# Editing a nanobody against ribosomal protein bS6

The target is the bacterial small ribosomal subunit protein bS6.

Target sequence: MPLYEHVMIARQDLSNTQAEGLIEHFGTVLSDNGGKLVDHEYWGVKTMAYKINKNRKGHYAFLRSDAPAPAVHEMERLMRLHDDVMRVLTIKVDEHAELPSVQMQKREERGDRRERR

Starting nanobody, numbered sequentially along the chain: QVQLVESGGGLVQAGGSLRLSCAASGSGFIPYYMGWYRQAPGKERELVAAINVFGSIYYADSVKGRFTISRDNAKNTVYLQMNSLKPEDTAVYYCNFYLFIVSDDDLSLEEYWGKGTPVTVSS

Predicted structure:
Amino acid sequence: MPLYEHVMIARQDLSNTQAEGLIEHFGTVLSDNGGKLVDHEYWGVKTMAYKINKNRKGHYAFLRSDAPAPAVHEMERLMRLHDDVMRVLTIKVDEHAELPSVQMQKREERGDRRERR
Amino acid sequence: QVQLVESGGGLVQAGGSLRLSCAASGSGFIPYYMGWYRQAPGKERELVAAINVFGSIYYADSVKGRFTISRDNAKNTVYLQMNSLKPEDTAVYYCNFYLFIVSDDDLSLEEYWGKGTPVTVSS
């Protein structure tokens, strides 16, 4: 099953408990759609370099999923619609967290290295 | 605009130590991955050590037990403590960051490389 890593930024006026509840909620969305939240890191409230909807801070959560693409798409769809979620990004990876350089290439083949844009 | 600034390289005798640092200057980003590569003359660039946002750490077999990677997220800085240095560690060391770039409309992942800092270990 494909592996993904996600970053989610939630609005600053949530409590830490509410922000952690978002992680649990979206983990349930994955499991309801045939995926699994494998791991997560909640980094707490951090100051952002730019304001997002007049927020200068946000709750930062990093998620690792093992899920089919449709499950990830549904989670992302719900994250983007959620009133408390300001930003989301998903990265497809070859392995969670062991060899970041492997994440960025090898699959694309022989010849040229695929560069990110 | 983001720039990576490496420091801490130089000439050292075998058995000695050096501490490399690499800081991402600028704003509007969050480090996802920070790593160190090296390239010795006539050889391909190789991954030495890396640390990611989840706290996972990688070391090449040739440096395990001698090198320690660490980070300071407040300063967007990665460090490589190199102990028990050997002549085989002589190389140009490059830092490599993947940064989440936060903007008004988007969040993207971008790759950056430092210019390299030479390390020479004499016997």

All structures and binding outcomes here are computed predictions, with no measurements behind them.

## Trial 1: Ser56 to Asp

With Ser56 to Asp in CDR2, predicted association is favored over the starting design. Serine only grazes target Arg64 and Ala97, whereas aspartate forms a salt bridge with Arg64. That pairing plausibly outweighs the like charge of nearby target Glu5, although the pose also shifts. This variant becomes the incumbent, the best design so far.

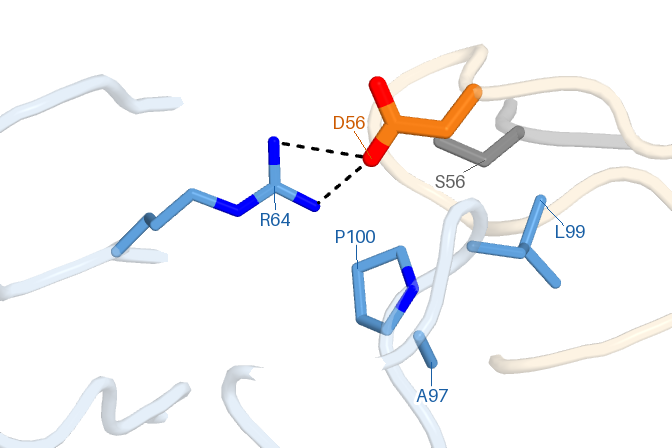
Ser56 to Asp, with the old side chain gray, the new one orange, and target Arg64, Ala97, Leu99 and Pro100 blue. Here and below, any dashes link polar atoms that lie close in one sampled model; the text counts only contacts that most of the models share.

## Trial 2: Tyr33 to Arg

If the binder takes on Tyr33 to Arg in CDR1, its engagement is predicted to be enhanced. Tyrosine rests against target Leu99. Arginine keeps that contact, reaches target Glu98 and hydrogen-bonds to its backbone, in a shifted pose. A long side chain with a donor at its tip seems to suit this loop, and the edit is kept.

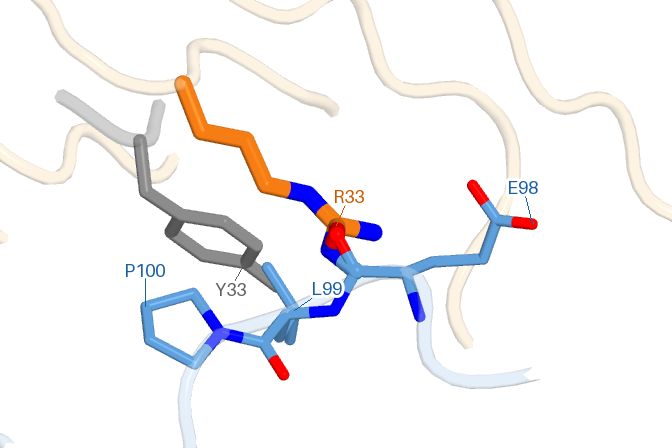
Tyr33 to Arg, with target Glu98, Leu99 and Pro100.

## Trial 3: Phe54 to Tyr, Tyr98 to Glu, Asp104 to Asn, Leu107 to Phe

In terms of predicted binding, these edits make the binder far inferior to the incumbent. The nanobody docks differently. In CDR2, position 54 leaves its site around target Phe62 and Arg64 for Arg80 and Val88. In CDR3, Glu98 pairs with target Arg87, Phe107 moves toward target Trp43 and Phe62, and Asn104 makes little contact. No single edit can be blamed, and all are dropped.

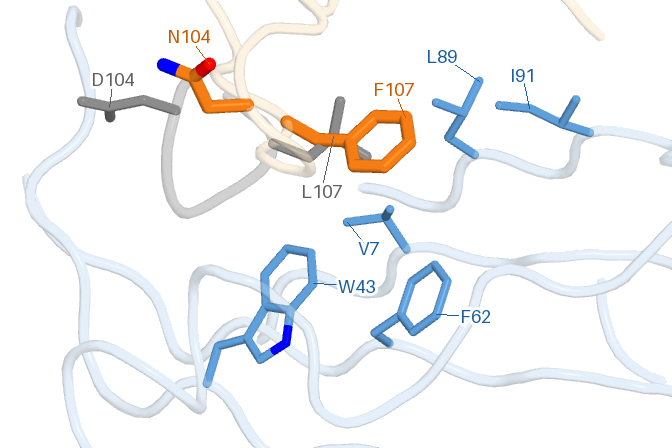
Leu107 to Phe and Asp104 to Asn, with the old binder overlaid on the new pose and target Val7, Trp43, Phe62, Leu89 and Ile91.

## Trial 4: Val53 to Ile

For Val53 to Ile in CDR2, predicted binding is lower than the incumbent's. Both side chains lie against target Trp43 and Phe62, so the contacts offer no clear explanation. The pose shifts, perhaps because there is little room for an extra carbon. Valine stays.

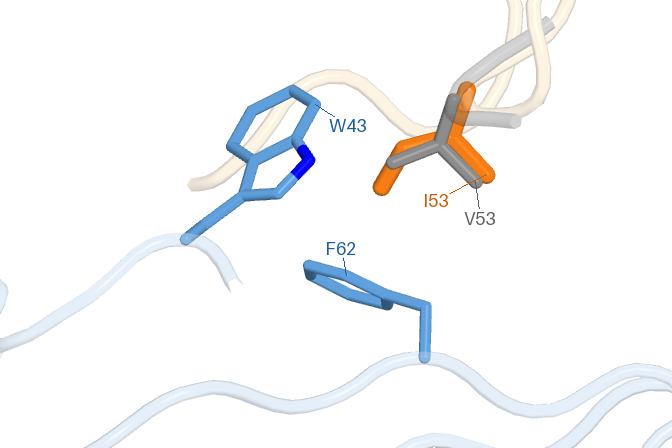
Val53 to Ile, with target Trp43 and Phe62.

## Trial 5: Ile30 to Val

The Ile30 to Val variant is predicted to bind more strongly than the incumbent. This CDR1 position meets target Trp43, Lys46, Tyr60 and Phe62 both before and after. The smaller residue may let the loop settle as the pose shifts, but the contacts alone don't account for the gain. The edit carries forward.

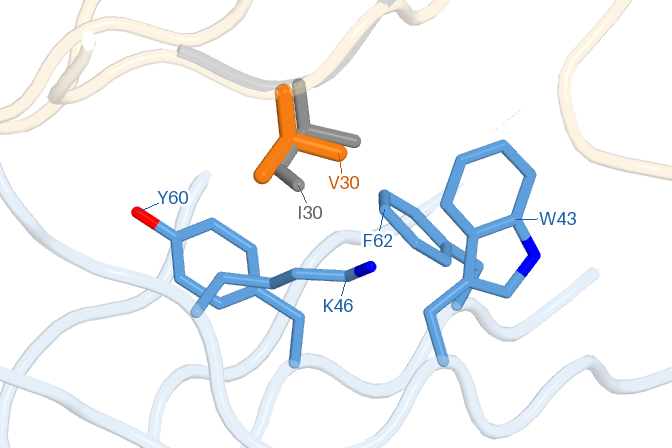
Ile30 to Val, with target Trp43, Lys46, Tyr60 and Phe62.

## Trial 6: Ser108 to Thr

For the binder carrying Ser108 to Thr in CDR3, predicted association is disfavored relative to the incumbent. Either residue only brushes target Leu89. The pose shifts and binder Leu107 picks up target Val88, none of which explains the decline. Serine is retained.

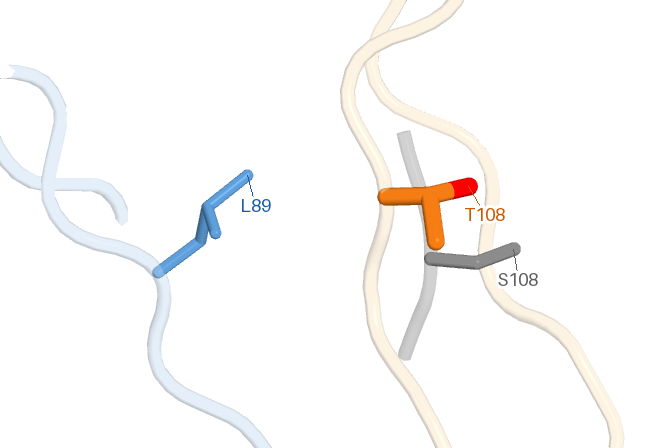
Ser108 to Thr, with target Leu89.

## Trial 7: Leu107 to Gln

If the binder takes on Leu107 to Gln in CDR3, its engagement is expected to be severely impaired. Leucine sits against target Val7, Ile9, Arg87 and Leu89, a largely hydrophobic strand surface. Glutamine keeps only Leu89 from that set and hydrogen-bonds to the backbone of target Val88, apparently a poor exchange for the nonpolar contact. The pose shifts too, breaking the backbone bond between binder Gly28 and target Ala49. Leucine stays.

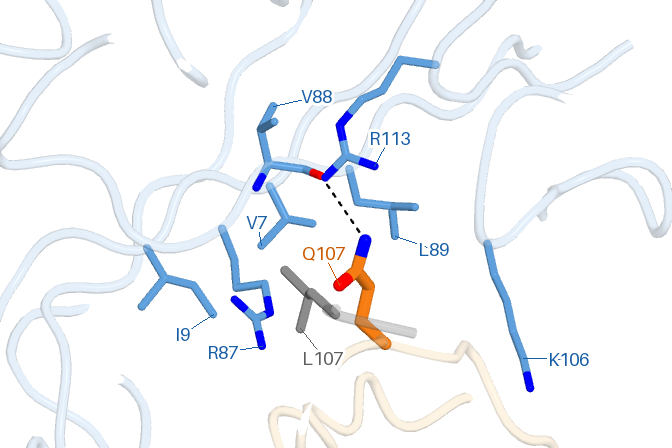
Leu107 to Gln, with target Val7, Ile9, Arg87, Val88 and Leu89.

## Trial 8: Pro31 to Glu, Phe100 to Ala, Ser103 to Thr, Asp104 to Glu

In terms of predicted binding, this set makes the binder superior to the incumbent. In CDR3, Ala100 gives up phenylalanine's contacts with target Val7, Phe62, Leu89 and Ile91, but binder Tyr32 now reaches Val7 and Phe62, perhaps compensating.

Thr103 gains a backbone hydrogen bond with target Arg87, as does the unedited binder Asp106. Glu104 keeps aspartate's contacts with target Tyr50 and Arg87, while CDR1 position 31 remains at the edge of target Trp43. The credit can't be divided, and all four edits enter the incumbent.

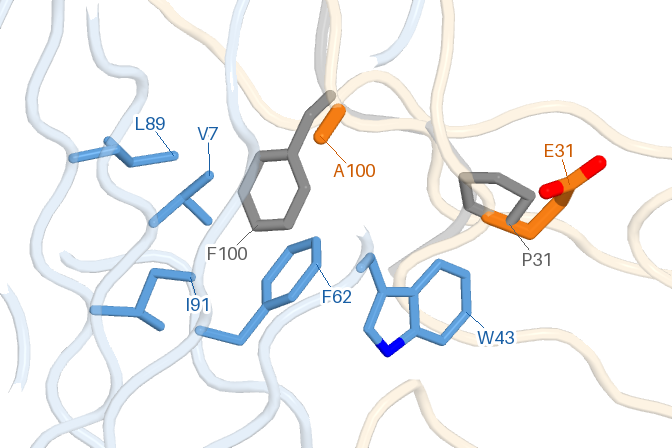
Phe100 to Ala and Pro31 to Glu, with target Val7, Trp43, Phe62, Leu89 and Ile91.

## Trial 9: Leu107 to Trp

For Leu107 to Trp, predicted binding is much lower. Tryptophan keeps leucine's partners, adds target Tyr60 and hydrogen-bonds to the Val88 backbone. Elsewhere, however, binder Gly28, Thr103 and Leu109 lose their links to target Ala49, Arg87 and Leu89, respectively. Together with the glutamine result, this suggests a site that needs both hydrophobicity and modest size. The edit is dropped.

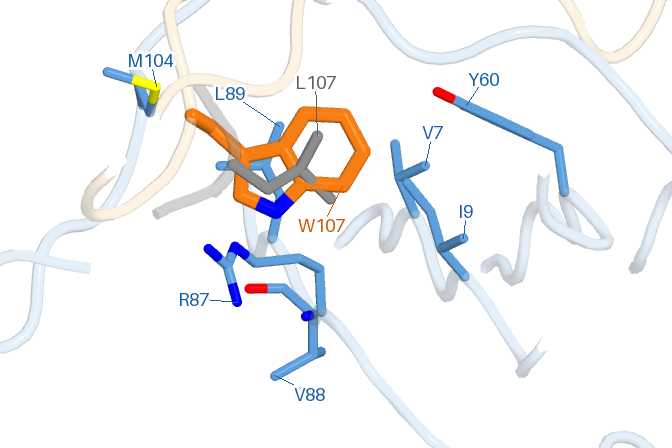
Leu107 to Trp, with target Val7, Ile9, Tyr60, Arg87, Val88 and Leu89.

## Trial 10: Ser108 to Thr

On the current background, the Ser108 to Thr variant is predicted to bind about as strongly as the incumbent. Position 108 again only skims target Leu89, while binder framework Leu47 gains contact with target Leu99. The earlier penalty may therefore depend on the surrounding sequence. The incumbent stands.

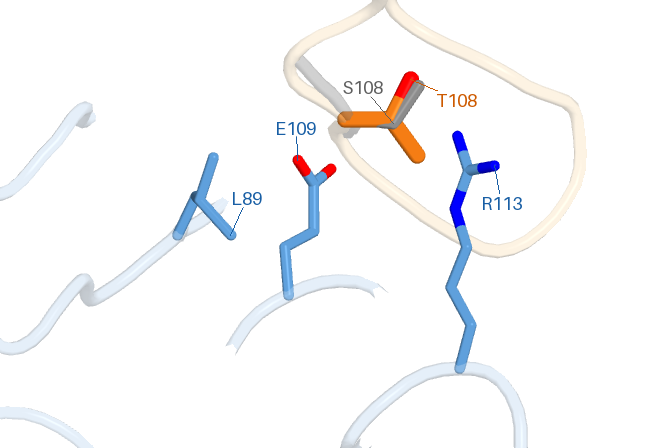
Ser108 to Thr, with target Leu89, Glu109 and Arg113.

## Trial 11: Tyr58 to Val, Ile101 to Leu, Val102 to Met, Ser108 to Met

For the binder carrying these edits, predicted association is strongly disfavored relative to the incumbent. In CDR2, position 58 trades target Leu99 for Glu98. In CDR3, Met102 extends valine's contacts with target Met48 and Ile52 to Ala49 and Arg87, while Leu101 and Met108 contribute little. Binder Gly28 and Thr103 lose their backbone bonds, and Val30 leaves target Trp43. Crowding is possible, but no edit is isolated, and none is kept.

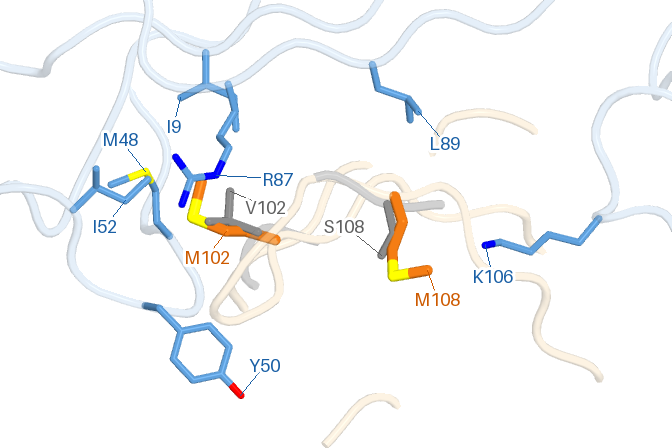
Val102 to Met and Ser108 to Met, with target Met48, Tyr50, Ile52, Arg87 and Leu89.

## Trial 12: Val53 to Glu

If the binder takes on Val53 to Glu, its engagement is predicted to be badly impaired. Glutamate still touches target Trp43 and Phe62, but loses valine's backbone hydrogen bond to Trp43 and brings negative charge near target Glu5. Repulsion probably adds to the poor fit of a longer side chain, so valine remains.

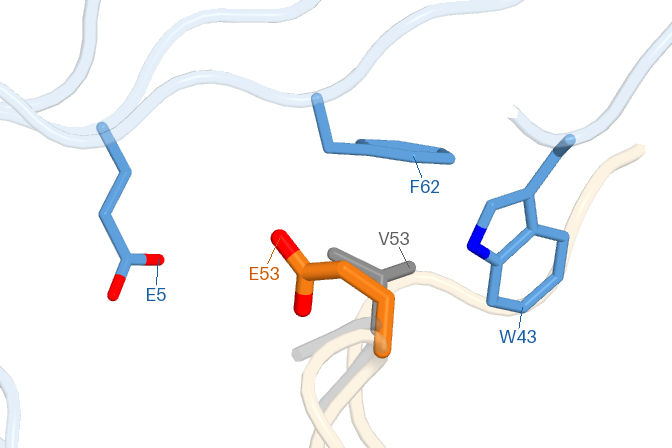
Val53 to Glu, with target Glu5, Trp43 and Phe62.

## Trial 13: Val53 to Tyr, Phe54 to Asp, Tyr58 to Trp, Tyr98 to Leu

In terms of modelled binding, this combination leaves the binder far inferior to the incumbent. Phe54 spans target Glu5, His40, Glu41, Phe62, Leu63 and Arg64. Aspartate replaces all that with a salt bridge to Arg64, while binder Asp56 loses its own, so the bridge merely changes hands.

In the shifted pose, Tyr53 lacks the backbone bond to target Trp43, Leu98 loses target Met104, and Trp58 stays on target Leu99. Several of these changes could contribute, and the set is discarded.

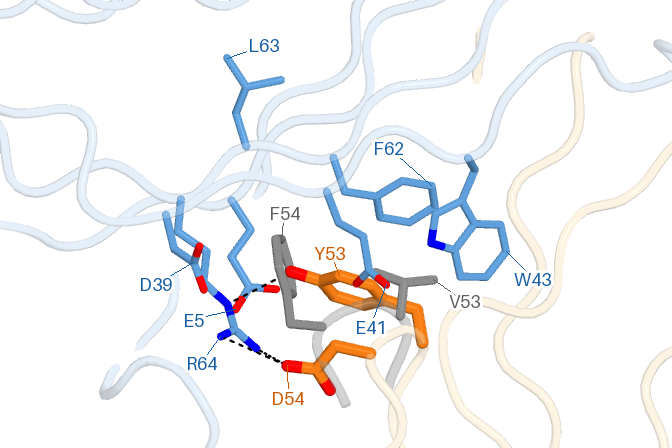
Phe54 to Asp and Val53 to Tyr, with target Glu5, Glu41, Trp43, Phe62, Leu63 and Arg64.

## Trial 14: Tyr98 to Asp

For Tyr98 to Asp in CDR3, predicted binding is far lower. Tyrosine lies against target Met104, but the variant cannot be placed reliably, so its contacts are unknown. The ring may matter for covering Met104 or for supporting the binder's own loop. Tyrosine stays.

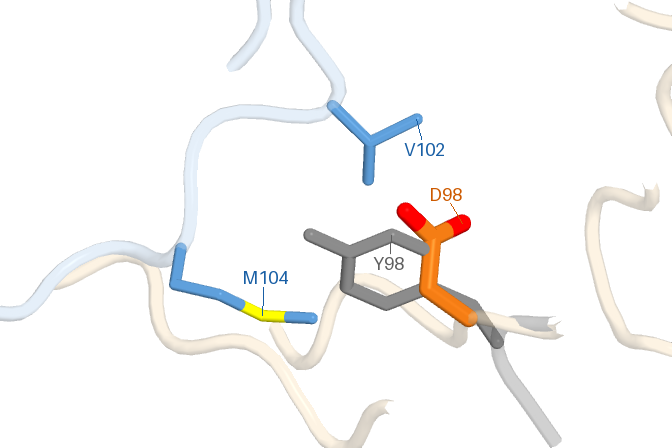
Tyr98 to Asp, overlaid on the earlier design's pose, with target Val102 and Met104.

## Trial 15: Val30 to Ile, Glu31 to Gly, Tyr98 to Asn, Asp106 to Ser

This variant is predicted to bind much less strongly than the incumbent. Again no trustworthy pose emerges. The set reverses the favorable edit at position 30, changes peripheral Glu31, removes the Tyr98 ring and drops Asp106's charge, which pairs with target Arg117. Tyr98 is a suspect given the previous trial, but isn't isolated here. Nothing carries forward.

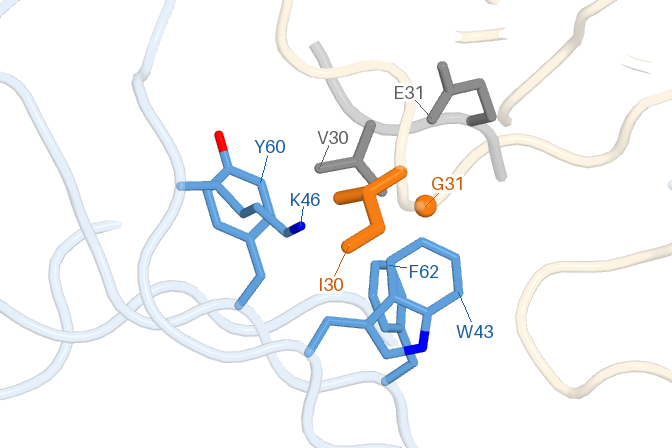
Val30 to Ile and Glu31 to Gly, overlaid on the earlier design's pose, with target Trp43, Lys46, Tyr60 and Phe62.

## Trial 16: Tyr58 to Ser

For the binder carrying Tyr58 to Ser, predicted association is on par with the incumbent. Serine loses tyrosine's contact with target Leu99 and finds no replacement as the pose shifts. That contact seems dispensable, perhaps because binder Asn52 and Asp56 also cover Leu99 in the incumbent. With no gain, tyrosine is retained.

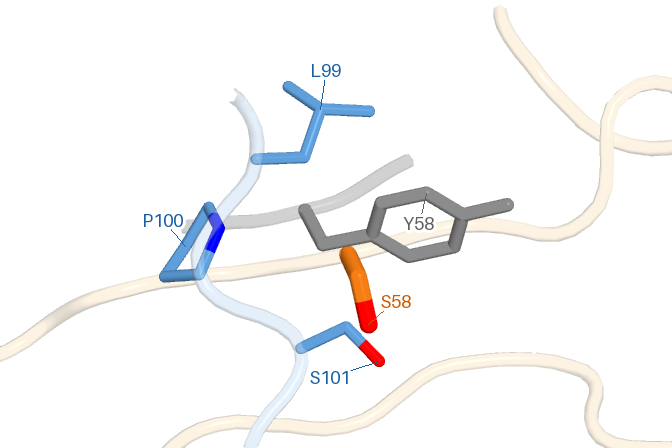
Tyr58 to Ser, with target Leu99, Pro100 and Ser101.

## Trial 17: Ile51 to Val, Phe54 to Trp, Thr103 to Ile, Asp106 to Ile

If the binder takes on these edits, its engagement is expected to be impaired. In CDR2, Val51 stays marginal and Trp54 keeps phenylalanine's partners except target His40. Ile103 touches target Tyr50, Ile106 has no lasting contact, and positions 103, 104 and 106 lose their backbone bonds to target Arg87. The salt bridge to target Arg117 also goes. The cause remains unresolved, and the incumbent holds.

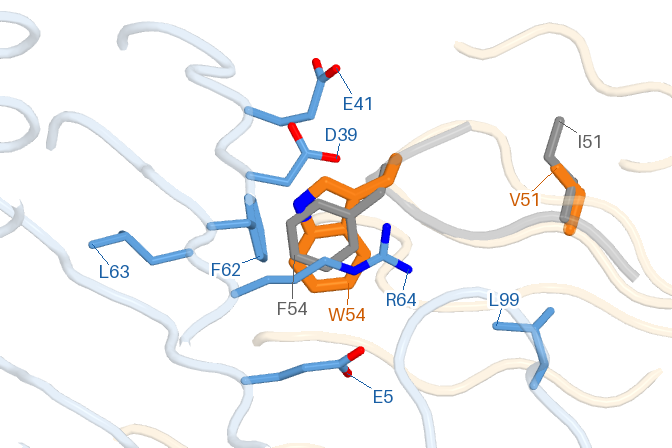
Phe54 to Trp and Ile51 to Val, with target Glu5, Glu41, Phe62, Leu63, Arg64 and Leu99.

## Trial 18: Glu31 to Pro, Asp105 to Glu, Asp106 to Gly, Glu110 to Gln

In terms of predicted binding, these edits leave the binder on par with the incumbent. Positions 31, 105 and 110 make little or no contact either way. Gly106 gives up the salt bridge to target Arg117, and the backbone bonds from binder 103, 104 and 106 to target Arg87 disappear. Binder Val102 gains a backbone bond with target Tyr50, which may compensate. The arginine interactions thus look replaceable, but the set isn't adopted.

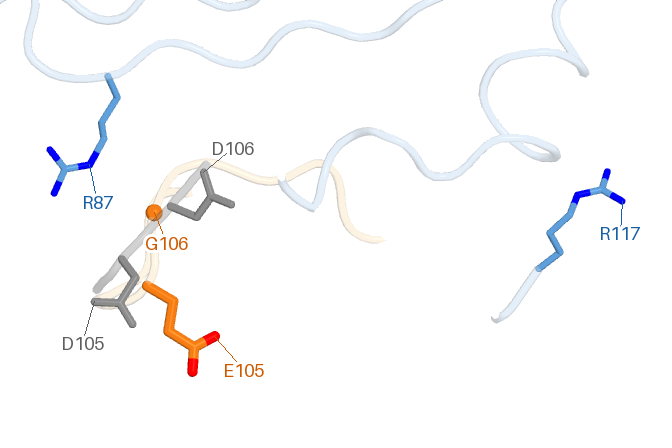
Asp106 to Gly and Asp105 to Glu, with target Arg87 and Arg117.

## Trial 19: Tyr32 to Phe, Ile51 to Lys, Ile101 to Val, Thr103 to Ser

For this set, predicted binding is lower than the incumbent's. In CDR1, Phe32 keeps tyrosine's contacts with target Val7, Phe62 and Ile91 but lacks the hydroxyl that bonds to Glu5. Lys51 and Val101 make little or no contact, and Ser103 retains the backbone bond to target Arg87. The missing hydroxyl is a plausible cause, though the pose also shifts and the edits aren't separated. They are dropped.

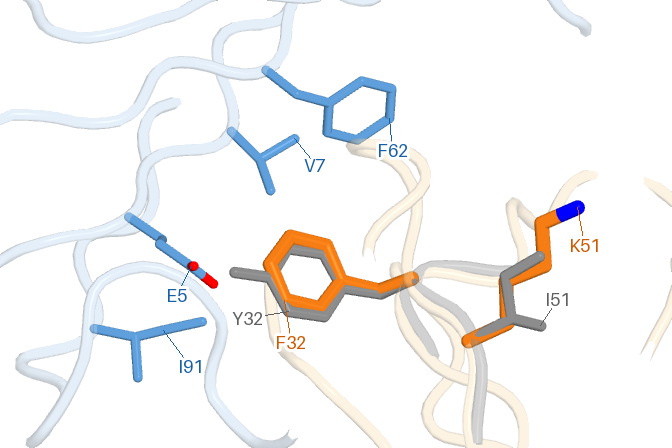
Tyr32 to Phe and Ile51 to Lys, with the old binder overlaid on the new pose and target Glu5, Val7, Phe62 and Ile91.

## The resulting design

The best design is the one from trial 8, with a confidently modelled interface and far better predicted binding than the start. It carries Ile30 to Val, Pro31 to Glu, Tyr33 to Arg, Ser56 to Asp, Phe100 to Ala, Ser103 to Thr and Asp104 to Glu.

Final sequence: QVQLVESGGGLVQAGGSLRLSCAASGSGFVEYRMGWYRQAPGKERELVAAINVFGDIYYADSVKGRFTISRDNAKNTVYLQMNSLKPEDTAVYYCNFYLAIVTEDDLSLEEYWGKGTPVTVSS

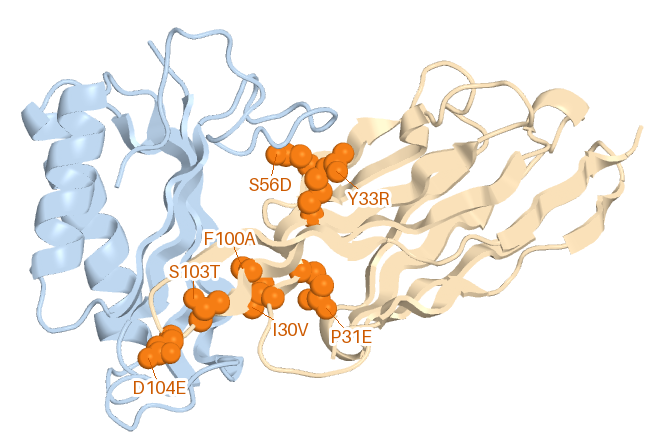
The final complex, with the target pale blue, the binder pale orange and side chains that differ from the start as orange spheres.

## What bS6 wants from a binder

The predictions favor closely fitting nonpolar side chains on the target's strands: valine at binder positions 30 and 53 against Trp43 and Phe62, and leucine at 107 against Val7, Ile9 and Leu89. They also favor Tyr98 beside target Met104. Binder Phe54 and Tyr32 look worth keeping, though neither is tested alone.

Among polar contacts, the predictions favor binder Asp56 opposite target Arg64, and Arg33 near the target's Glu98 loop, although its hydrogen bond there doesn't persist in the final model. Binder Tyr58 and the CDR3 links to target Arg87 and Arg117 appear negotiable.

Avoid extra bulk at binder 30, 53 or 107, a polar side chain at 107, and acids at 53 or 98. Several variants gain contacts yet fall in predicted binding, so judge an edit by what happens across the whole interface.